# Nanobody variants against KhpA

The target is the RNA-binding protein KhpA.

Target sequence: MTDYVDLTHFIAERIVSNKEAIEVQSQPRGRSTIVRLHVADEDMGKIIGKNGRNVEAIRAVVRAAGLRHHERVQVELKDRA

Starting nanobody, numbered sequentially rather than by an antibody scheme: QWQLVESGGGLVQAGGSLRLSCTASGFTVSSHHTGWYRQTAGNEREWVAFISKRGVISYADSVKGRFTISRDNAKNTVYLQMNSLKPEDTAVYYCAAIDNSGPGERNLRIYWGQGTPVTVSS

A model of the two together, with the target as the first chain:
Amino acid sequence: MTDYVDLTHFIAERIVSNKEAIEVQSQPRGRSTIVRLHVADEDMGKIIGKNGRNVEAIRAVVRAAGLRHHERVQVELKDRA
Amino acid sequence: QWQLVESGGGLVQAGGSLRLSCTASGFTVSSHHTGWYRQTAGNEREWVAFISKRGVISYADSVKGRFTISRDNAKNTVYLQMNSLKPEDTAVYYCAAIDNSGPGERNLRIYWGQGTPVTVSS
């Protein structure tokens, strides 16, 4: 069983400075599973990376894990409340 | 349309200073994450400095202590004060605004200015 929340968290930990502030939740949206990634404000620039490539890499890996199990999984980078 | 216009680049001797400006139109800078990136010839853009919509500031390690990001909400402008410039700071500097409000695959969109070149001679 693939845990998309843990996968997303694992990758984000390797990018950000404040790993204790990482929060990841999932919920269904239609036929897809949405994984919401929150990081500290100080890490937003780092998690986006050059031209968005860091966050797109996270999205690509998690999407591929989802496809292997015939699930549509999308990662969204969200502001902390 | 969202527009970002950078200015303030130029040629400067090592140890000198420059102040870059980025004026936004079509949106309010304080409502978005904004930052500065830079690009040398043949390389990808690298992150330099960031100010979140909440005002939290962060810097790349290579510029900490030398560069200061700020914004003036009344002028809808973001600044990068660059002090103690080194030849390795030579690059085209880009202002960016980030919209992460979209859903799914459209979650993230980055808006870029045209860039302002900075040359630091030794």

All structures and outcomes below are a structural model's predictions, plausible but not verified by measurement.

## 1. K53Y and I57T

In the binder's CDR2, Lys53 forms a salt bridge with target Asp79, while Ile57 has no lasting target contact. The variant is superior by the score and becomes the running best. Tyr53 rests against Asp79, and Thr57 remains unengaged. A broad ring may suit this spot better than a flexible charged chain, though either change could contribute.

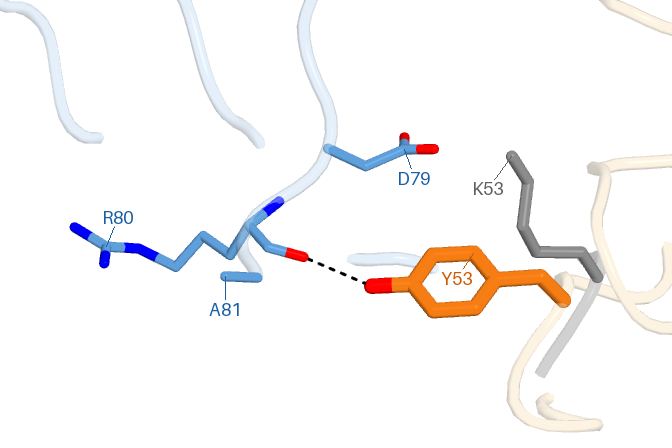
K53Y near target Asp79, Arg80 and Ala81, with the old side chain gray, the new one orange and target residues blue. Each close-up shows one of several predicted models, with close polar atoms joined by dashes; the text counts only contacts that most of the models share.

## 2. I98L and N100F

In CDR3, Ile98 touches target Ile48, and Asn100 hydrogen-bonds with target Leu77, Lys78 and Asp79. The pair is computed to be favorable and is carried forward. Leu98 still meets Ile48, while Phe100 lies against target Met44, Leu77, Lys78 and Asp79. Binder Tyr53 leaves Asp79, and binder Ser31 gains a backbone hydrogen bond to target Arg80. Burying more nonpolar surface plausibly outweighs the lost asparagine bonds.

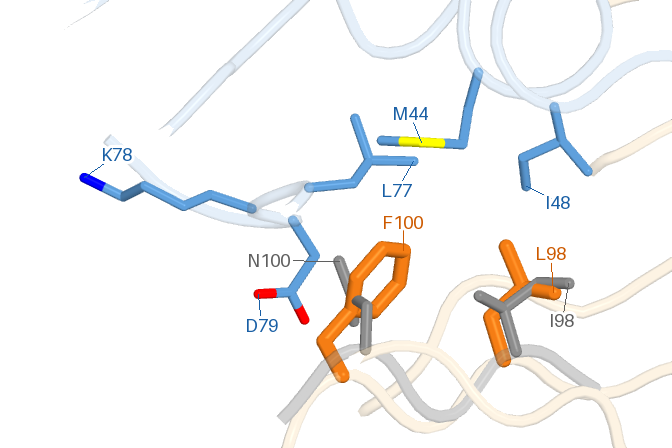
N100F and I98L with target Met44, Ile48, Leu77, Lys78 and Asp79.

## 3. F50W and L108D

Phe50 in CDR2 covers target Met44 and Gly45, and Leu108 in CDR3 touches target Ile48. These changes are expected to hurt greatly and are dropped. The model cannot place the binder reliably. The larger ring may crowd the target helix, or the aspartate may bury a charge against nonpolar surface.

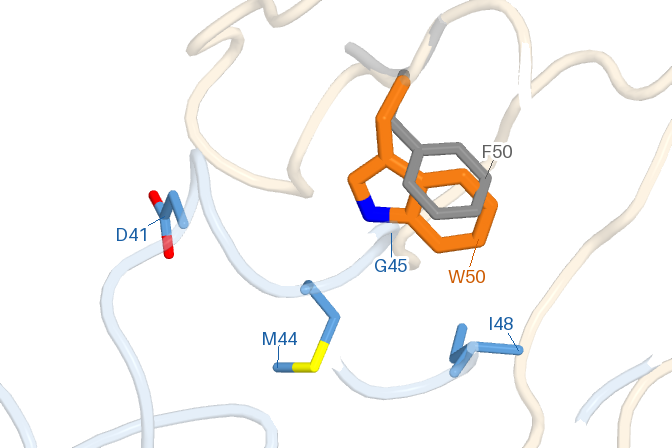
F50W with target Asp41, Met44, Gly45 and Ile48.

## 4. S31T and F100G

Ser31 in CDR1 bonds through its backbone to target Arg80, and binder Phe100 spans the target patch around Met44 and Leu77. By the score, this variant is far inferior, so the running best stands. Thr31 keeps the bond, but Gly100 only grazes target Asp79. Losing the ring is the likelier cause.

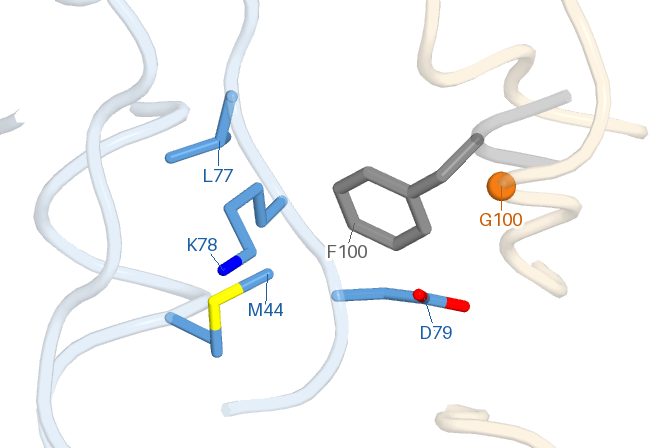
F100G with target Met44, Leu77, Lys78 and Asp79.

## 5. Y53K

Binder Tyr53, now resting on target Arg80, returns to lysine. The reversal is computed to be unfavorable, and tyrosine stays. Lys53 forms a salt bridge with target Asp79 and bonds to the Arg80 backbone, while binder Ser31 loses its hydrogen bond. Ring packing appears to be worth more here than added polar contacts, which must compete with water.

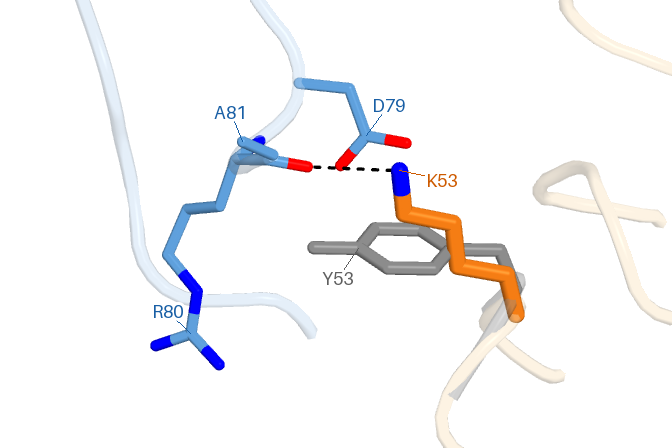
Y53K beside target Asp79, Arg80 and Ala81.

## 6. R54Q

Arg54 in CDR2 makes a salt bridge with target Asp41. The score is essentially unchanged, and arginine is retained. Gln54 hydrogen-bonds to the same aspartate, suggesting that a neutral polar partner is enough.

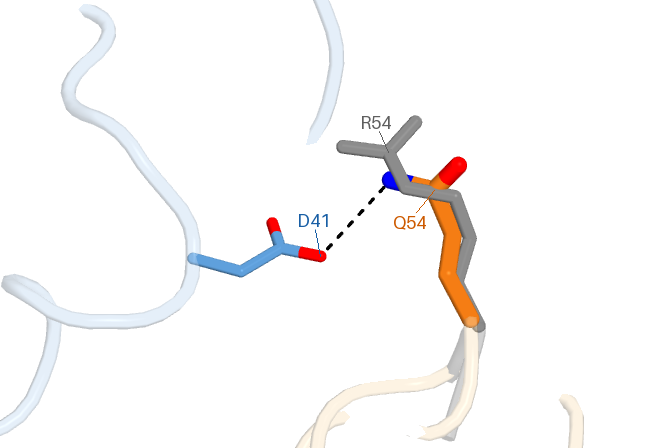
R54Q beside target Asp41.

## 7. S58T

Ser58 in CDR2 sits against target Glu42. Threonine is expected to hurt substantially and is not adopted. It touches Glu42 too, so the contacts do not explain the result. There may be little room for its extra methyl group beside the helix.

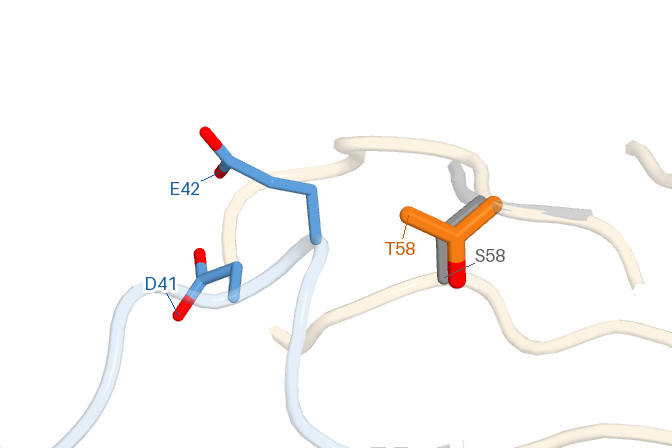
S58T near target Asp41 and Glu42.

## 8. V56S and S58T

In CDR2, Val56 leans on target Asp41 and Ser58 on target Glu42. The combination is computed to be strongly unfavorable and is discarded. Ser56 hydrogen-bonds to Asp41, and Thr58 still meets Glu42. S58T alone carries a large penalty, so the effect of V56S is unclear, except that it provides no rescue.

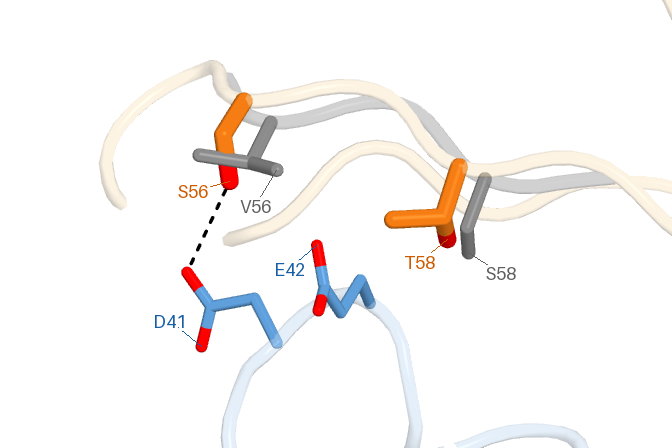
S58T and V56S near target Asp41 and Glu42.

## 9. P103R

Pro103 in CDR3 has no persistent contact with the target. Arginine is superior by the score and joins the running best. It lies against target Arg29, although both are positively charged. The gain may come from that contact or from freeing the loop of proline's backbone constraint.

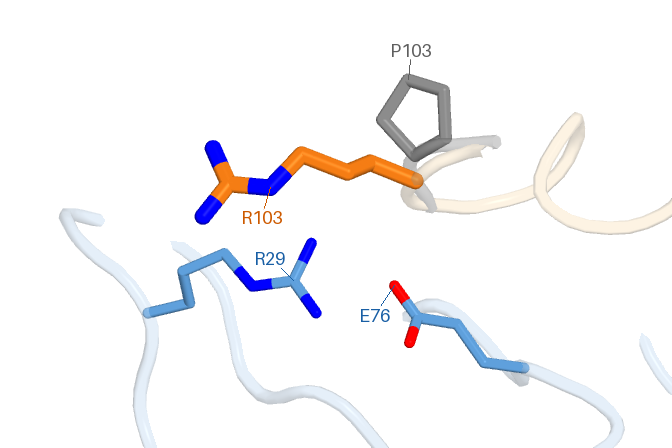
P103R with target Arg29 and Glu76.

## 10. Y53K and F100L

Binder Tyr53 contacts target Arg80, while binder Phe100 covers target Met44 and Leu77 through Asp79. Together the changes are expected to hurt, and neither is kept. Lys53 bonds to the Arg80 backbone, and Leu100 holds the patch except for Lys78. Because Y53K is unfavorable alone, leucine's share of the loss is uncertain.

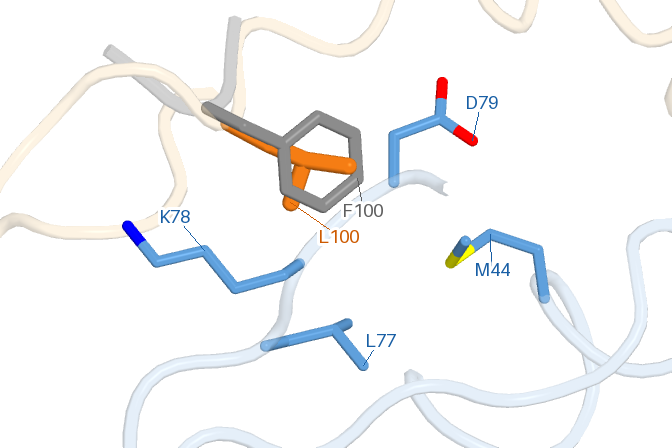
F100L with target Met44, Leu77, Lys78 and Asp79.

## 11. F100R

This variant changes only binder Phe100, which lies across target Met44, Leu77, Lys78 and Asp79. It is far inferior by the score, and phenylalanine remains. No dependable binding arrangement emerges. Despite the nearby Asp79, this patch probably needs nonpolar cover and accommodates a charged group poorly.

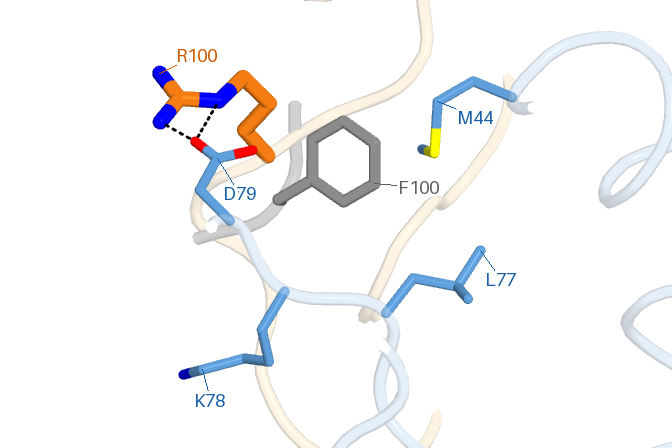
F100R with target Met44, Leu77, Lys78 and Asp79.

## 12. H33Q and E105Q

His33 in CDR1 touches target Asp41 and Met44. Glu105 in CDR3 contacts target Arg59 and Gln74 and forms a salt bridge with target Arg63. The variant is computed to be unfavorable and is set aside. Gln33 keeps only Met44, and Gln105 loses Arg63 while bonding to the backbone of target Val75. Either the missing salt bridge or the reduced packing could be responsible.

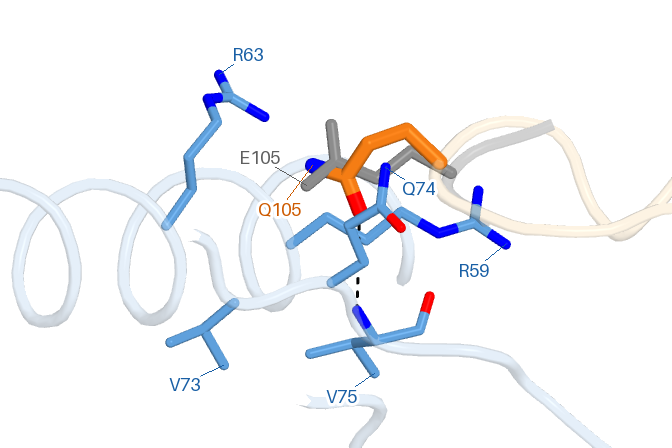
E105Q among target Arg59, Arg63, Val73, Gln74 and Val75.

## 13. R103E

Binder Arg103 lies alongside target Arg29. Reversing its charge is computed to be roughly neutral, so arginine stays. Glu103 only brushes target Arg29 and Glu76. This suggests that the earlier gain owes more to removing proline than to charge or packing.

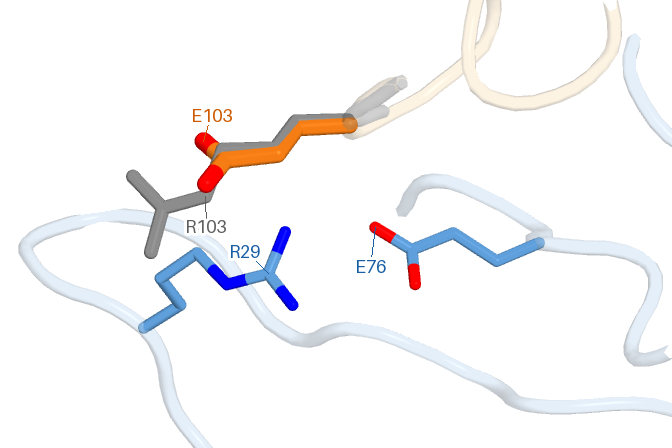
R103E with target Arg29 and Glu76.

## 14. Y53T and V56D

In CDR2, Tyr53 rests on target Arg80 and Val56 on target Asp41. The pair is expected to hurt severely and is not carried forward. Thr53 makes no lasting contact, Asp56 puts a negative charge beside Asp41, and binder Ser31 loses its hydrogen bond. Repulsion and lost ring packing probably both contribute.

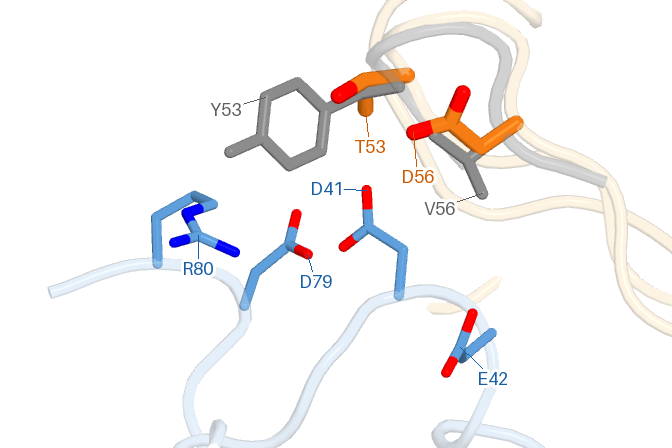
V56D and Y53T with target Asp41, Glu42, Asp79 and Arg80.

## 15. G104K and L108G

In CDR3, the Gly104 backbone bonds to target Glu76, and Leu108 meets target Ile48. By the score the variant is greatly inferior, leaving the running best in place. Its position on the target is uncertain. Lysine may disfavor a turn that glycine allows, or removing leucine may strip away nonpolar support.

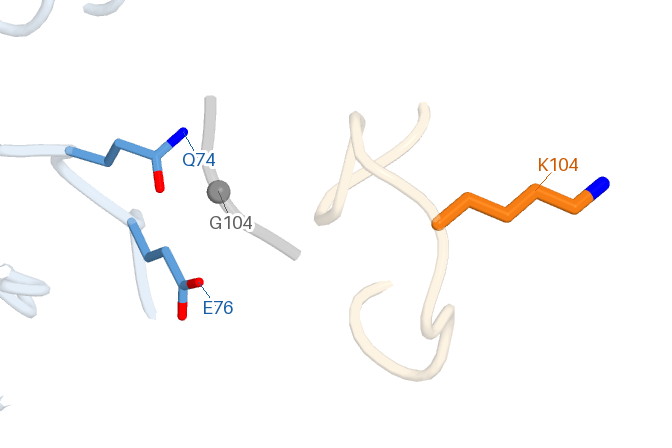
G104K, overlaid on the earlier design's pose, near target Gln74 and Glu76.

## 16. R103Q

Binder Arg103, next to target Arg29, becomes an uncharged glutamine. Little difference is expected, and the running best is unchanged. Gln103 also touches Arg29. Positive, negative and neutral side chains fare alike here, supporting the idea that the loop benefits mainly from losing proline.

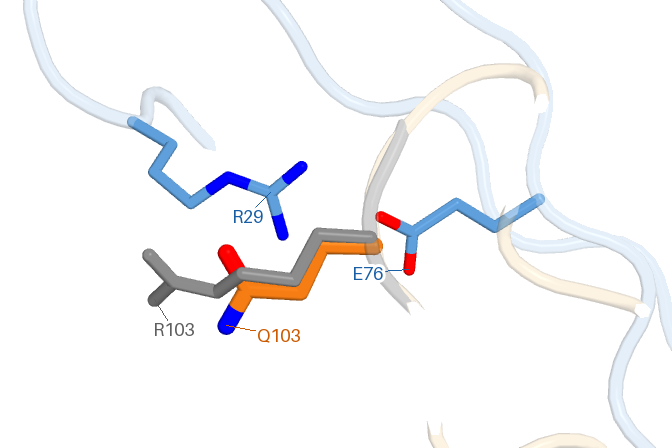
R103Q with target Arg29 and Glu76.

## 17. H33Y and L108V

Binder His33 contacts target Asp41 and Met44, and binder Leu108 contacts target Ile48. The variant is about level by the score and is not adopted. Tyr33 adds a hydrogen bond to Asp41 and reaches target Asp79, while Val108 trades Ile48 for target Leu77. Both changes may be tolerated, or their effects may cancel.

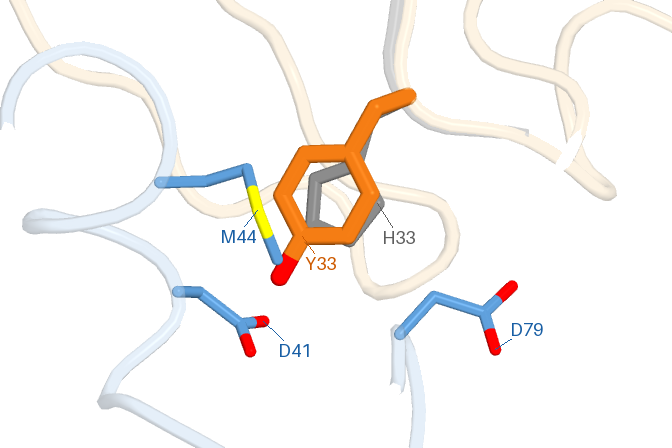
H33Y with target Asp41, Met44 and Asp79.

## The final design

The overall best is variant 9, carrying K53Y, I57T, I98L, N100F and P103R. It is far superior to the start by the score, and its interface is predicted with confidence.

Final sequence: QWQLVESGGGLVQAGGSLRLSCTASGFTVSSHHTGWYRQTAGNEREWVAFISYRGVTSYADSVKGRFTISRDNAKNTVYLQMNSLKPEDTAVYYCAALDFSGRGERNLRIYWGQGTPVTVSS

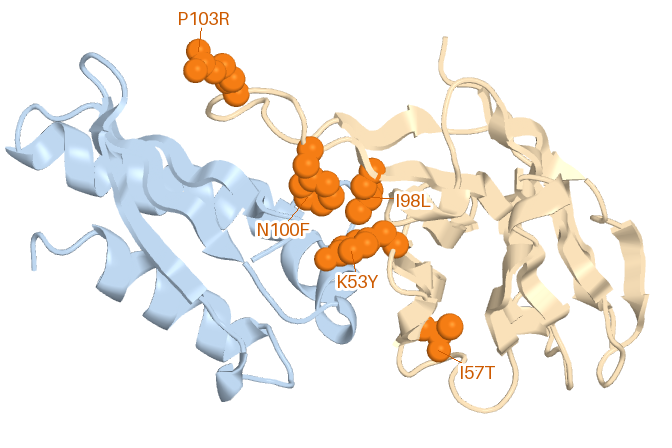
The final complex, with KhpA pale blue, the binder pale orange and side chains that differ from the start as orange spheres.

## What KhpA wants from a binder

The predictions favor a nonpolar center: binder Phe100 over target Met44 and Leu77, binder Phe50 over target Met44 and Gly45, and binder Leu98 and Leu108 against target Ile48. Around it, they favor tyrosine at binder position 53 against target Arg80, a small serine at 58, and a hydrogen-bond donor at 54 for target Asp41. An acid at 105 facing target Arg63 may also help. Position 103 accepts arginine, glutamate or glutamine in preference to proline.

The clearest things to avoid in the binder are arginine at 100, threonine at 58 and lysine at 53. Paired changes also cast doubt on glycine at 100, aspartate at 56, aspartate or glycine at 108, tryptophan at 50, threonine at 53 and lysine at 104, although none of these is tested alone.